# Mutating a minibinder against a Nocardia tautomerase-family protein

The starting design is an 88-residue minibinder facing a Nocardia protein with a cis-CaaD-like tautomerase domain. All structures and binding outcomes here are computed, not measured.

Target: MRRILCTIQQGSLTASQCRAAERVLVGAFRQTLGTTDRTVVVWCEIPPGQSYTENRPSTMSWVLAETDDGLDAARREQAMRAMSEAWNTLTGAGPDELMLALVDTALFDRYLALNRDRIRPTARPLFLLRTVARLATSRLTRGRLAIAANQNWS

Starting binder: MKLYASIFLQDGVLFAVIYDEEGDVLGLIMINSKGKVEVIPFDTPNSDSSVKEKIILSFDKDKKMTKEEFEKKLKEQGIVVKDDYERR

Predicted starting complex, target first:
């Protein structure tokens, strides 16, 4: 299973555009890497106006996806280019409106481990349950896996 | 308040999680292989405008950034690098 995290400003894409983006990202990923692996897209949402590119407010989206450890740089570059082109064609995004990266699964897992480990051990079960419940609810009510990018729960 | 960063680097792409001493995330930073910087400050109880200004960064255009240069920028803002993780 391969994970793709898409971070966008709320409302910058319609629900239809998000579903289409999932299809074109996964399609480009699978085609260029020669894989049929199950791929899961999760949408991380931020409030409008809360992204800054080069110290100025922007509409930048970012996409982070995992690949097999040790994928060579040329293959990684080819996949990133194809996925970026598919996203840009679908959304009309300009060159300063998407940042896309493919990283080794080991690095992706370390990033997710940081997100878990910052939570006190006694609170982790509830945090995970709430995260799963929010994703499941979003899938049922919005047709896609979505959650706030800010997972600091006061 | 004390600010910390954990840094993840592969193939010229860098991203960082900025957080406080309680572990609350205050923002995310991503730098692509061409040195373009995106920052997402979070609205949290511990994040005010002065904290958000510390994590909104800019760099020289058209300049690939090294891990060392990024860590220097964070240090200049009073952000302590707790760890980093790099893949080749």
């Amino acid at each position: 299973m391969r994970r793709i995290l898409c971070t966008i400003q709320q409302g910058s894409l319609t629900a239809s555009q998000c579903r289409a983006a999932e299809r074109v990202l996964v399609g480009a990923f699978r085609q260029t890497l020669g894989t049929t692996d199950r791929t899961v897209v999760v949408w991380c949402e931020i409030p409008p106006g809360q992204s800054y590119t080069e110290n100025r407010p922007s509409t930048m989206s970012w996409v982070l996806a995992e690949t097999d450890d040790g994928l060579d740089a040329a293959r990684r570059e080819q996949a990133m280019r194809a996925m970026s082109e598919a996203w840009n064609t679908l959304t009309g995004a300009g060159p300063d409106e998407l940042m896309l990266a493919l990283v080794d699964t080991a690095l992706f897992d370390r990033y997710l481990a940081l997100n878990r480990d910052r939570i006190r051990p006694t609170a982790r079960p509830l945090f995970l349950l709430r995260t799963v419940a929010r994703l499941a609810t979003s899938r049922l009510t919005r047709g896609r896996l979505a959650i706030a990018a800010n997972q600091n729960w006061s | 308040m004390k600010l910390y960063a954990s840094i993840f680097l592969q193939d010229g792409v860098l991203f960082a999680v900025i957080y406080d001493e309680e572990g609350d995330v205050l923002g995310l930073i991503m730098i692509n292989s061409k040195g373009k910087v995106e920052v997402i400050p979070f609205d949290t109880p511990n994040s005010d405008s002065s904290v958000k200004e510390k994590i909104i960064l800019s760099f020289d255009k058209d300049k690939k950034m090294t891990k060392e240069e990024f860590e220097k920028k964070l240090k200049e803002q009073g952000i302590v690098v707790k760890d980093d993780y790099e893949r080749r």

The binder's fourth strand pairs with the target backbone at Tyr52 and Glu54. Binder Phe8, Phe15 and Val17 lie against the target helix bearing Leu107, Tyr111 and Leu114, while binder Gln10 and Arg87 reach target Asp104. Each design mutates the baseline, the best binder so far.

## Phe15→Leu, Ile31→Phe, Gly35→Ala

Problem: How would a binder carrying these mutations fare?

Solution: Likely worse than the baseline. On the second strand, Leu15 keeps target Leu64 and Tyr111 but loses Trp62 and Leu107. The other two positions hardly meet the target, so losing the ring is a plausible, unisolated cause.

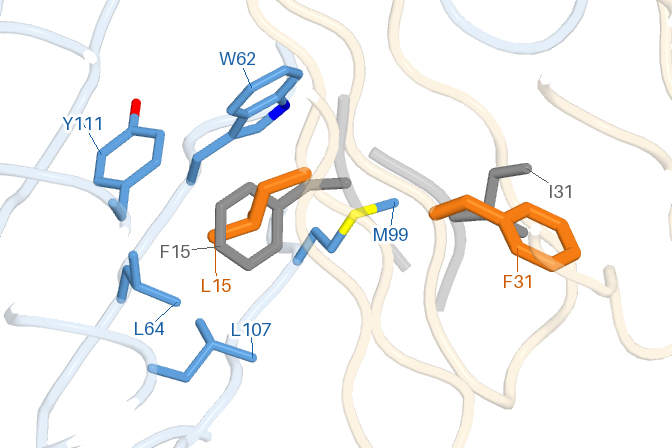
Phe15→Leu and Ile31→Phe near target Trp62, Met99 and Tyr111, with old side chains gray, new ones orange and target residues blue. Dashes in these pictures mark polar contacts in a single prediction; a bond that most other predictions lack is treated as absent in the text.

## Gly23→Trp, Val25→Ser, Tyr85→His

Problem: Does predicted binding go down?

Solution: Yes, sharply, and no reliable pose emerges. In the baseline, loop residues Gly23 and Val25 contact target Arg118, and Tyr85 rests on target Leu107 and Arg110. Crowding the loop or losing nonpolar surface could be responsible.

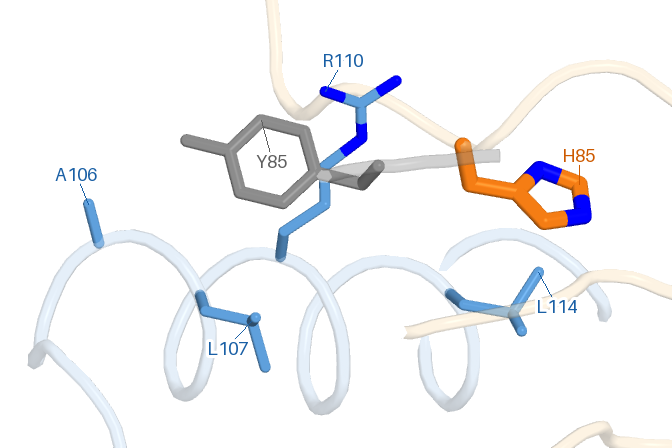
Tyr85→His, overlaid on the earlier pose, near target Leu107 and Arg110.

## Phe8→Lys, Val17→Leu, Ile56→Phe

Problem: Do these mutations cost any predicted binding?

Solution: Yes, a great deal; the binder cannot be placed confidently. Baseline Phe8 and Val17 share target Tyr111 and Leu114, while Ile56 meets target Tyr52 and Asn55. A charge on that greasy helix face is one suspect.

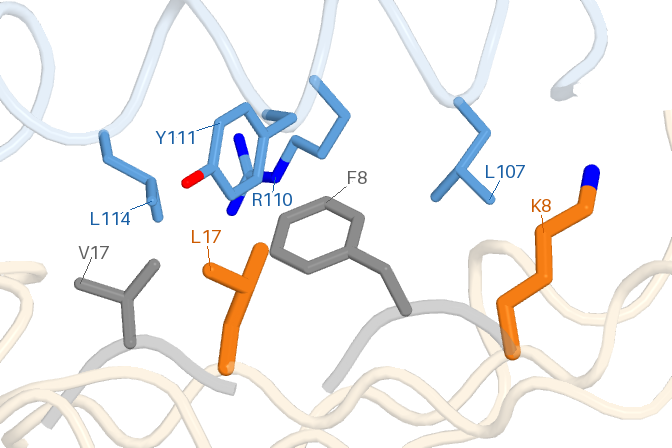
Phe8→Lys and Val17→Leu beside target Tyr111 and Leu114.

## Lys36→Asn, Val37→Thr, Ile40→Trp

Problem: Is this design predicted to be the better binder?

Solution: No, far worse. On the pairing strand, Asn36 reduces a salt bridge with target Asp96 to a hydrogen bond, and Thr37 loses its backbone bonds to target Glu54. Trp40 reaches beyond target Ile46 to Trp62 and Ala149, but the pose shifts and binder Phe8 leaves Tyr111 and Leu114. The added bulk may pry the partners apart.

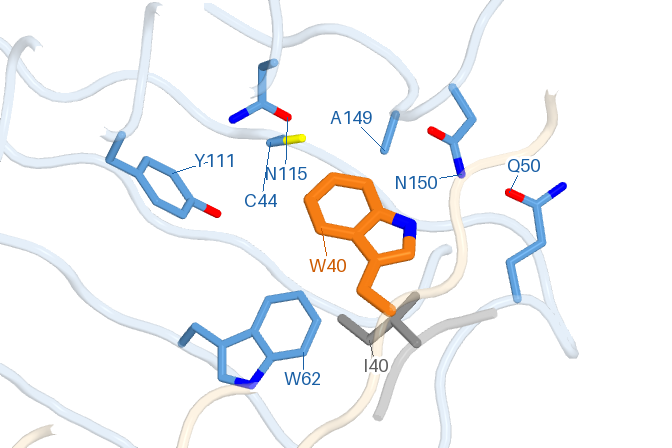
Ile40→Trp near target Trp62, Ala149 and Asn150.

## Val25→Ile, Ile56→Val, Asp62→Asn

Problem: How would you describe the predicted impact on binding?

Solution: Negligible, most likely. Ile25 keeps target Arg118 but drops a backbone bond to Asn152, Val56 leaves target Tyr52 and Asn55, and binder position 62 has no lasting contact either way. These loop contacts seem expendable.

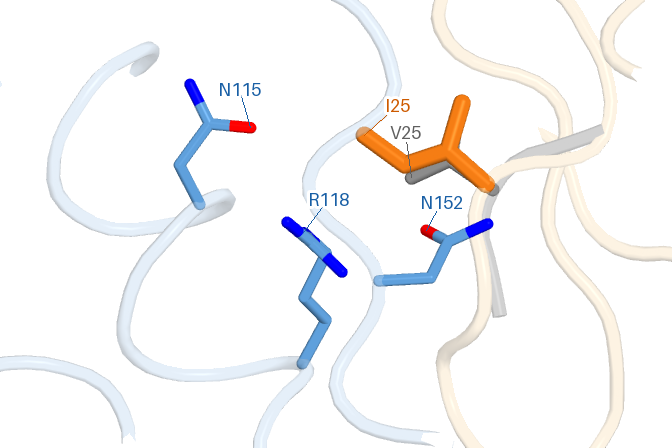
Val25→Ile near target Arg118 and Asn152.

## Asn32→Leu, Lys36→Leu, Val39→Pro

Problem: In what direction, if any, does predicted binding move?

Solution: Steeply downward, with no dependable pose. Baseline Asn32 touches target Met99, Lys36 pairs with target Asp96, and Val39 bonds to the backbone of target Tyr52. Leucine cannot form a salt bridge and proline lacks a backbone NH; either loss could matter.

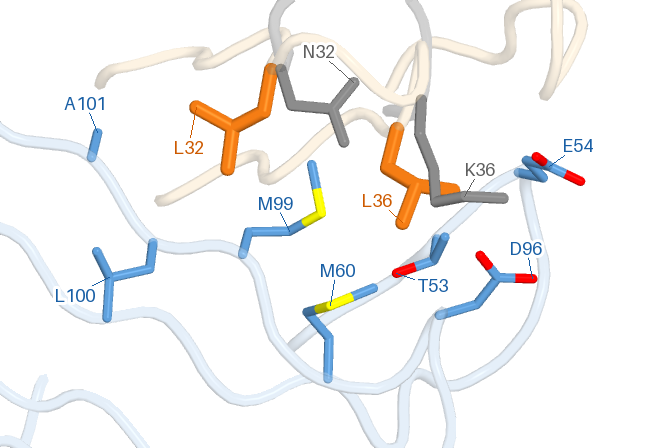
Lys36→Leu and Asn32→Leu near target Asp96 and Met99.

## Leu9→Val

Problem: How would the binder fare with this mutation?

Solution: Likely far worse, and its placement becomes uncertain. Leu9, on the first strand, only grazes target Leu107, so contacts do not explain this. It may support the binder's own fold.

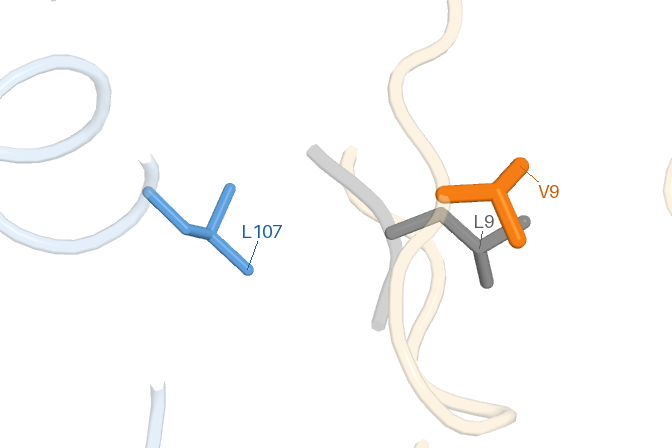
Leu9→Val near target Leu107.

## Phe15→Val, Phe42→Ser, Tyr85→Lys

Problem: Is binding expected to fall?

Solution: Yes, greatly, leaving no trustworthy pose. Three rings disappear: Phe15 from target Trp62 and Tyr111, Phe42 from target Ala149 and Asn150, and Tyr85 from target Leu107 and Arg110. Their individual contributions cannot be separated.

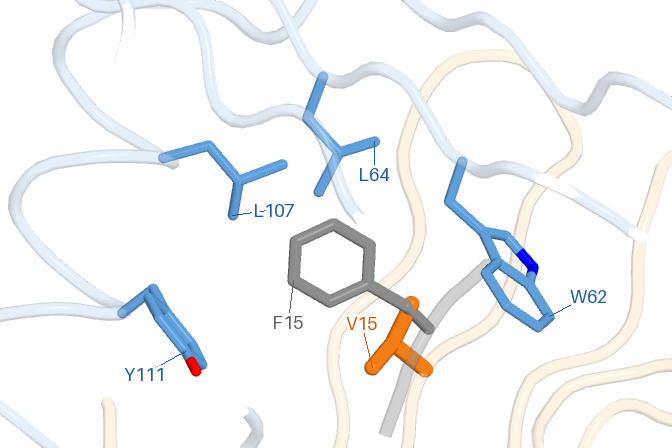
Phe15→Val near target Trp62, Leu64 and Tyr111.

## Glu22→Lys, Val39→Tyr, Phe42→His

Problem: Do these mutations carry a cost?

Solution: Yes, predicted binding drops. Tyr39 keeps the backbone pairing with target Tyr52 and adds packing, but His42 only brushes Ala149 and Asn150, the target residues Phe42 covered. Lys22 loses a faint contact with target Arg118, whose positive charge may repel it.

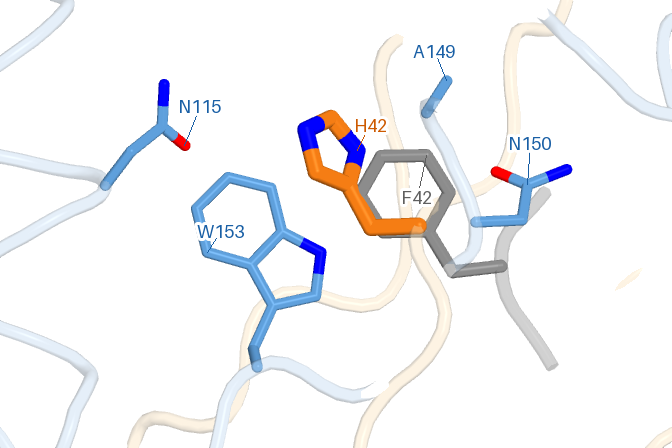
Phe42→His near target Ala149 and Asn150, with the old binder overlaid on the new pose.

## Pro41→Leu

Problem: Is this design predicted to bind better?

Solution: Yes. Leu41 still lies against target Tyr52 and now bonds to the backbone of target Gln50. Unlike proline, it offers an NH, which probably helps by extending the strand pairing. Binder Asp24 also gains a salt bridge to target Arg118, while Val25 loses touch with it. This becomes the baseline.

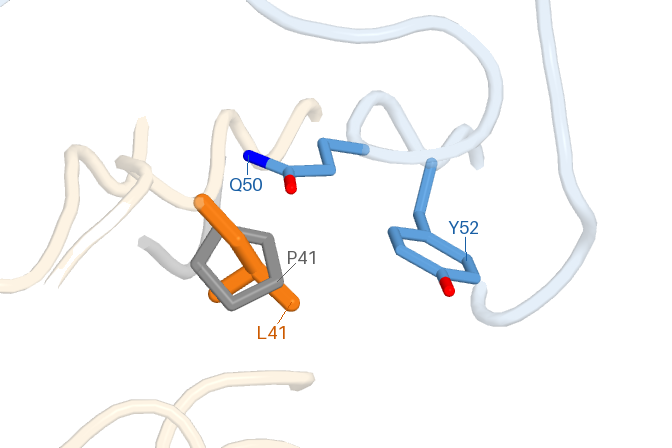
Pro41→Leu beside target Gln50 and Tyr52.

## Ile56→Glu

Problem: What impact on binding is expected?

Solution: Probably next to none. Glu56 keeps target Asn55 and loses Tyr52. This loop position may be exposed enough to accept a charge. The baseline stands.

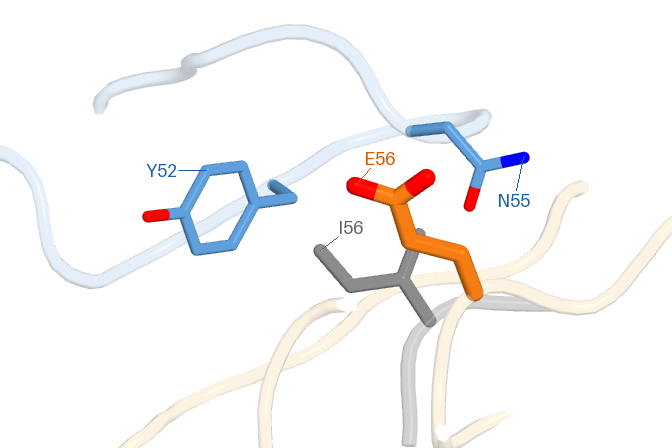
Ile56→Glu beside target Tyr52 and Asn55.

## Val25→Ile

Problem: Which way, if any, does this move predicted binding?

Solution: It stays put. Val25 has no lasting contact in this baseline, whereas Ile25 reaches target Asn115 and Asn150. Touching these polar residues apparently adds little, and the mutation is not kept.

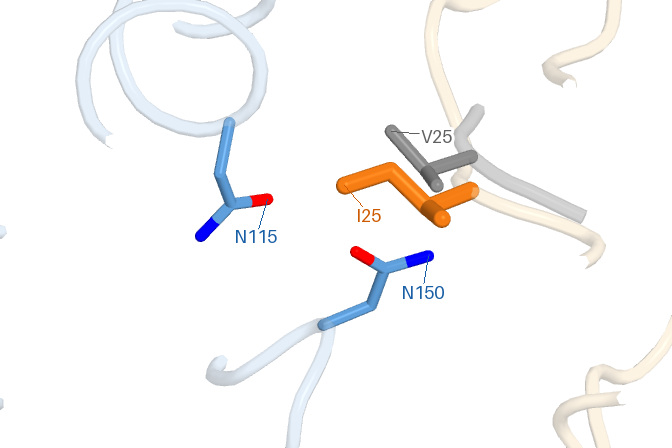
Val25→Ile beside target Asn115 and Asn150.

## Asp11→Val, Val25→Ile, Phe42→Leu

Problem: How would the binder fare with all three?

Solution: Likely better than the baseline. Loop residue 11 trades a salt bridge with target Arg76 for nonpolar packing on the same helix, keeping Ala73 and adding Glu77. Ile25 meets target Leu114 and Asn115, while Leu42 loosens contact with target Ile46 and Ala149. Ile25 alone was neutral, so the gain presumably involves another mutation or the combination. All three join Leu41 in the baseline.

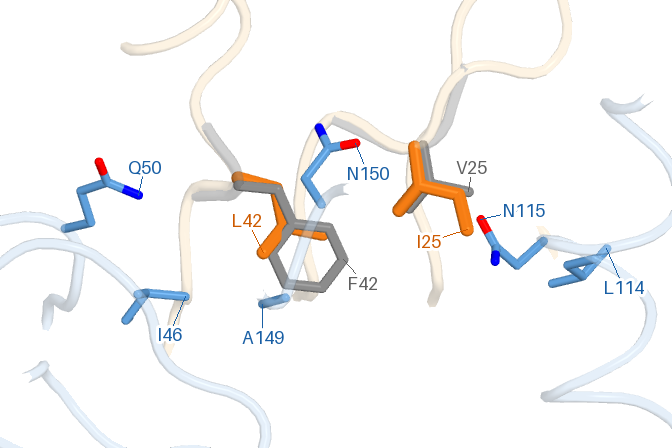
Phe42→Leu and Val25→Ile near target Ile46, Leu114, Asn115 and Ala149.

## Lys36→Arg, Leu57→Ala, Arg87→Tyr

Problem: Does modelled binding decline?

Solution: No, it stays level. Arg36 preserves the salt bridge to target Asp96, and Ala57 loses a backbone bond to target Asn55. Tyr87 gives up salt bridges to target Asp69 and Asp104 but lies on Ala106 and Leu107, perhaps compensating. None is carried forward.

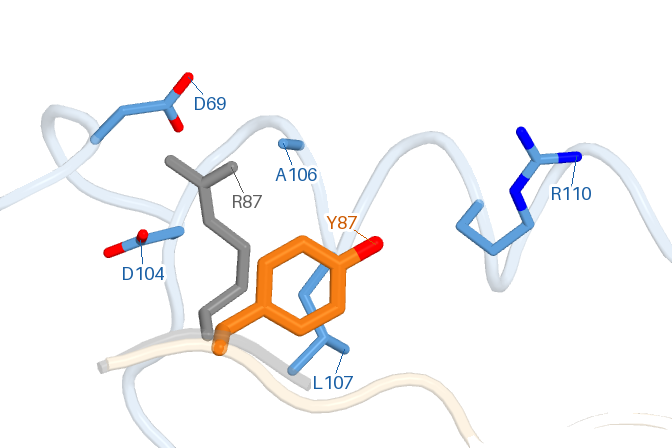
Arg87→Tyr near target Asp69, Asp104 and Leu107.

## Phe8→Gln

Problem: Does this mutation cost any predicted binding?

Solution: Yes, heavily. Phe8 spans target Leu107, Arg110, Tyr111 and Leu114; Gln8 keeps only Arg110. The pose shifts, and binder Gln10 loses its bond to the backbone of target Asp104. This face appears to need a nonpolar anchor, consistent with the earlier design containing Lys8.

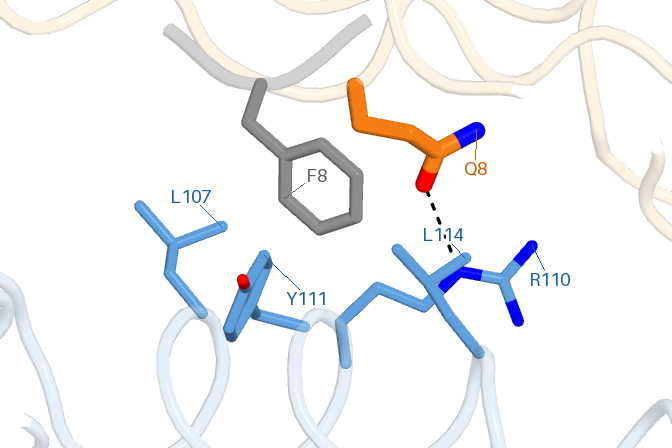
Phe8→Gln against target Leu107, Arg110, Tyr111 and Leu114.

## Ile56→Val

Problem: Is this design predicted to be the stronger binder?

Solution: No, comparable. Val56 touches target Tyr52 and Asn55 as isoleucine does, so the missing carbon seems unimportant. The baseline stands.

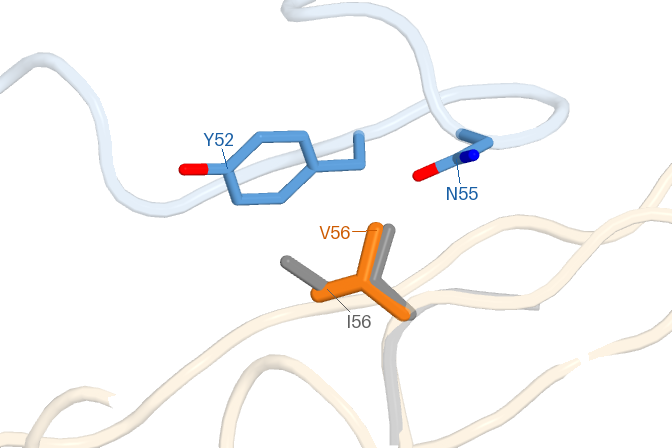
Ile56→Val beside target Tyr52 and Asn55.

## What this target wants

The best design carries Asp11→Val, Val25→Ile, Pro41→Leu and Phe42→Leu. It has a confidently modelled interface and is predicted to bind better than the start.

Final binder: MKLYASIFLQVGVLFAVIYDEEGDILGLIMINSKGKVEVILLDTPNSDSSVKEKIILSFDKDKKMTKEEFEKKLKEQGIVVKDDYERR

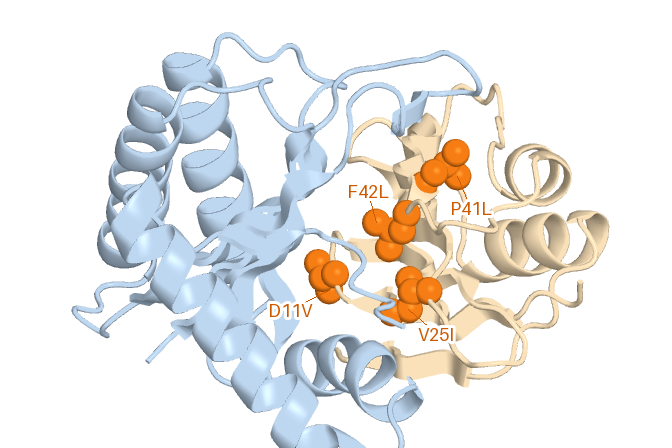
The final complex, with target pale blue, binder pale orange and mutated side chains as orange spheres.

The predictions favor a large nonpolar side chain at binder position 8, covering the target helix from Leu107 to Leu114, and keeping Leu9 beside it. They also favor unbroken backbone pairing from binder positions 37, 39 and 41 to target Glu54, Tyr52 and Gln50.

Evidence from combined mutations more tentatively supports an aromatic ring at binder 15, tyrosine at 85, a positive charge at 36 facing target Asp96, and the Val11, Ile25 and Leu42 combination. Position 56 tolerates valine or glutamate.

Avoid polar residues at binder 8 and proline in the pairing strand, and be wary of tryptophan at 23 or 40.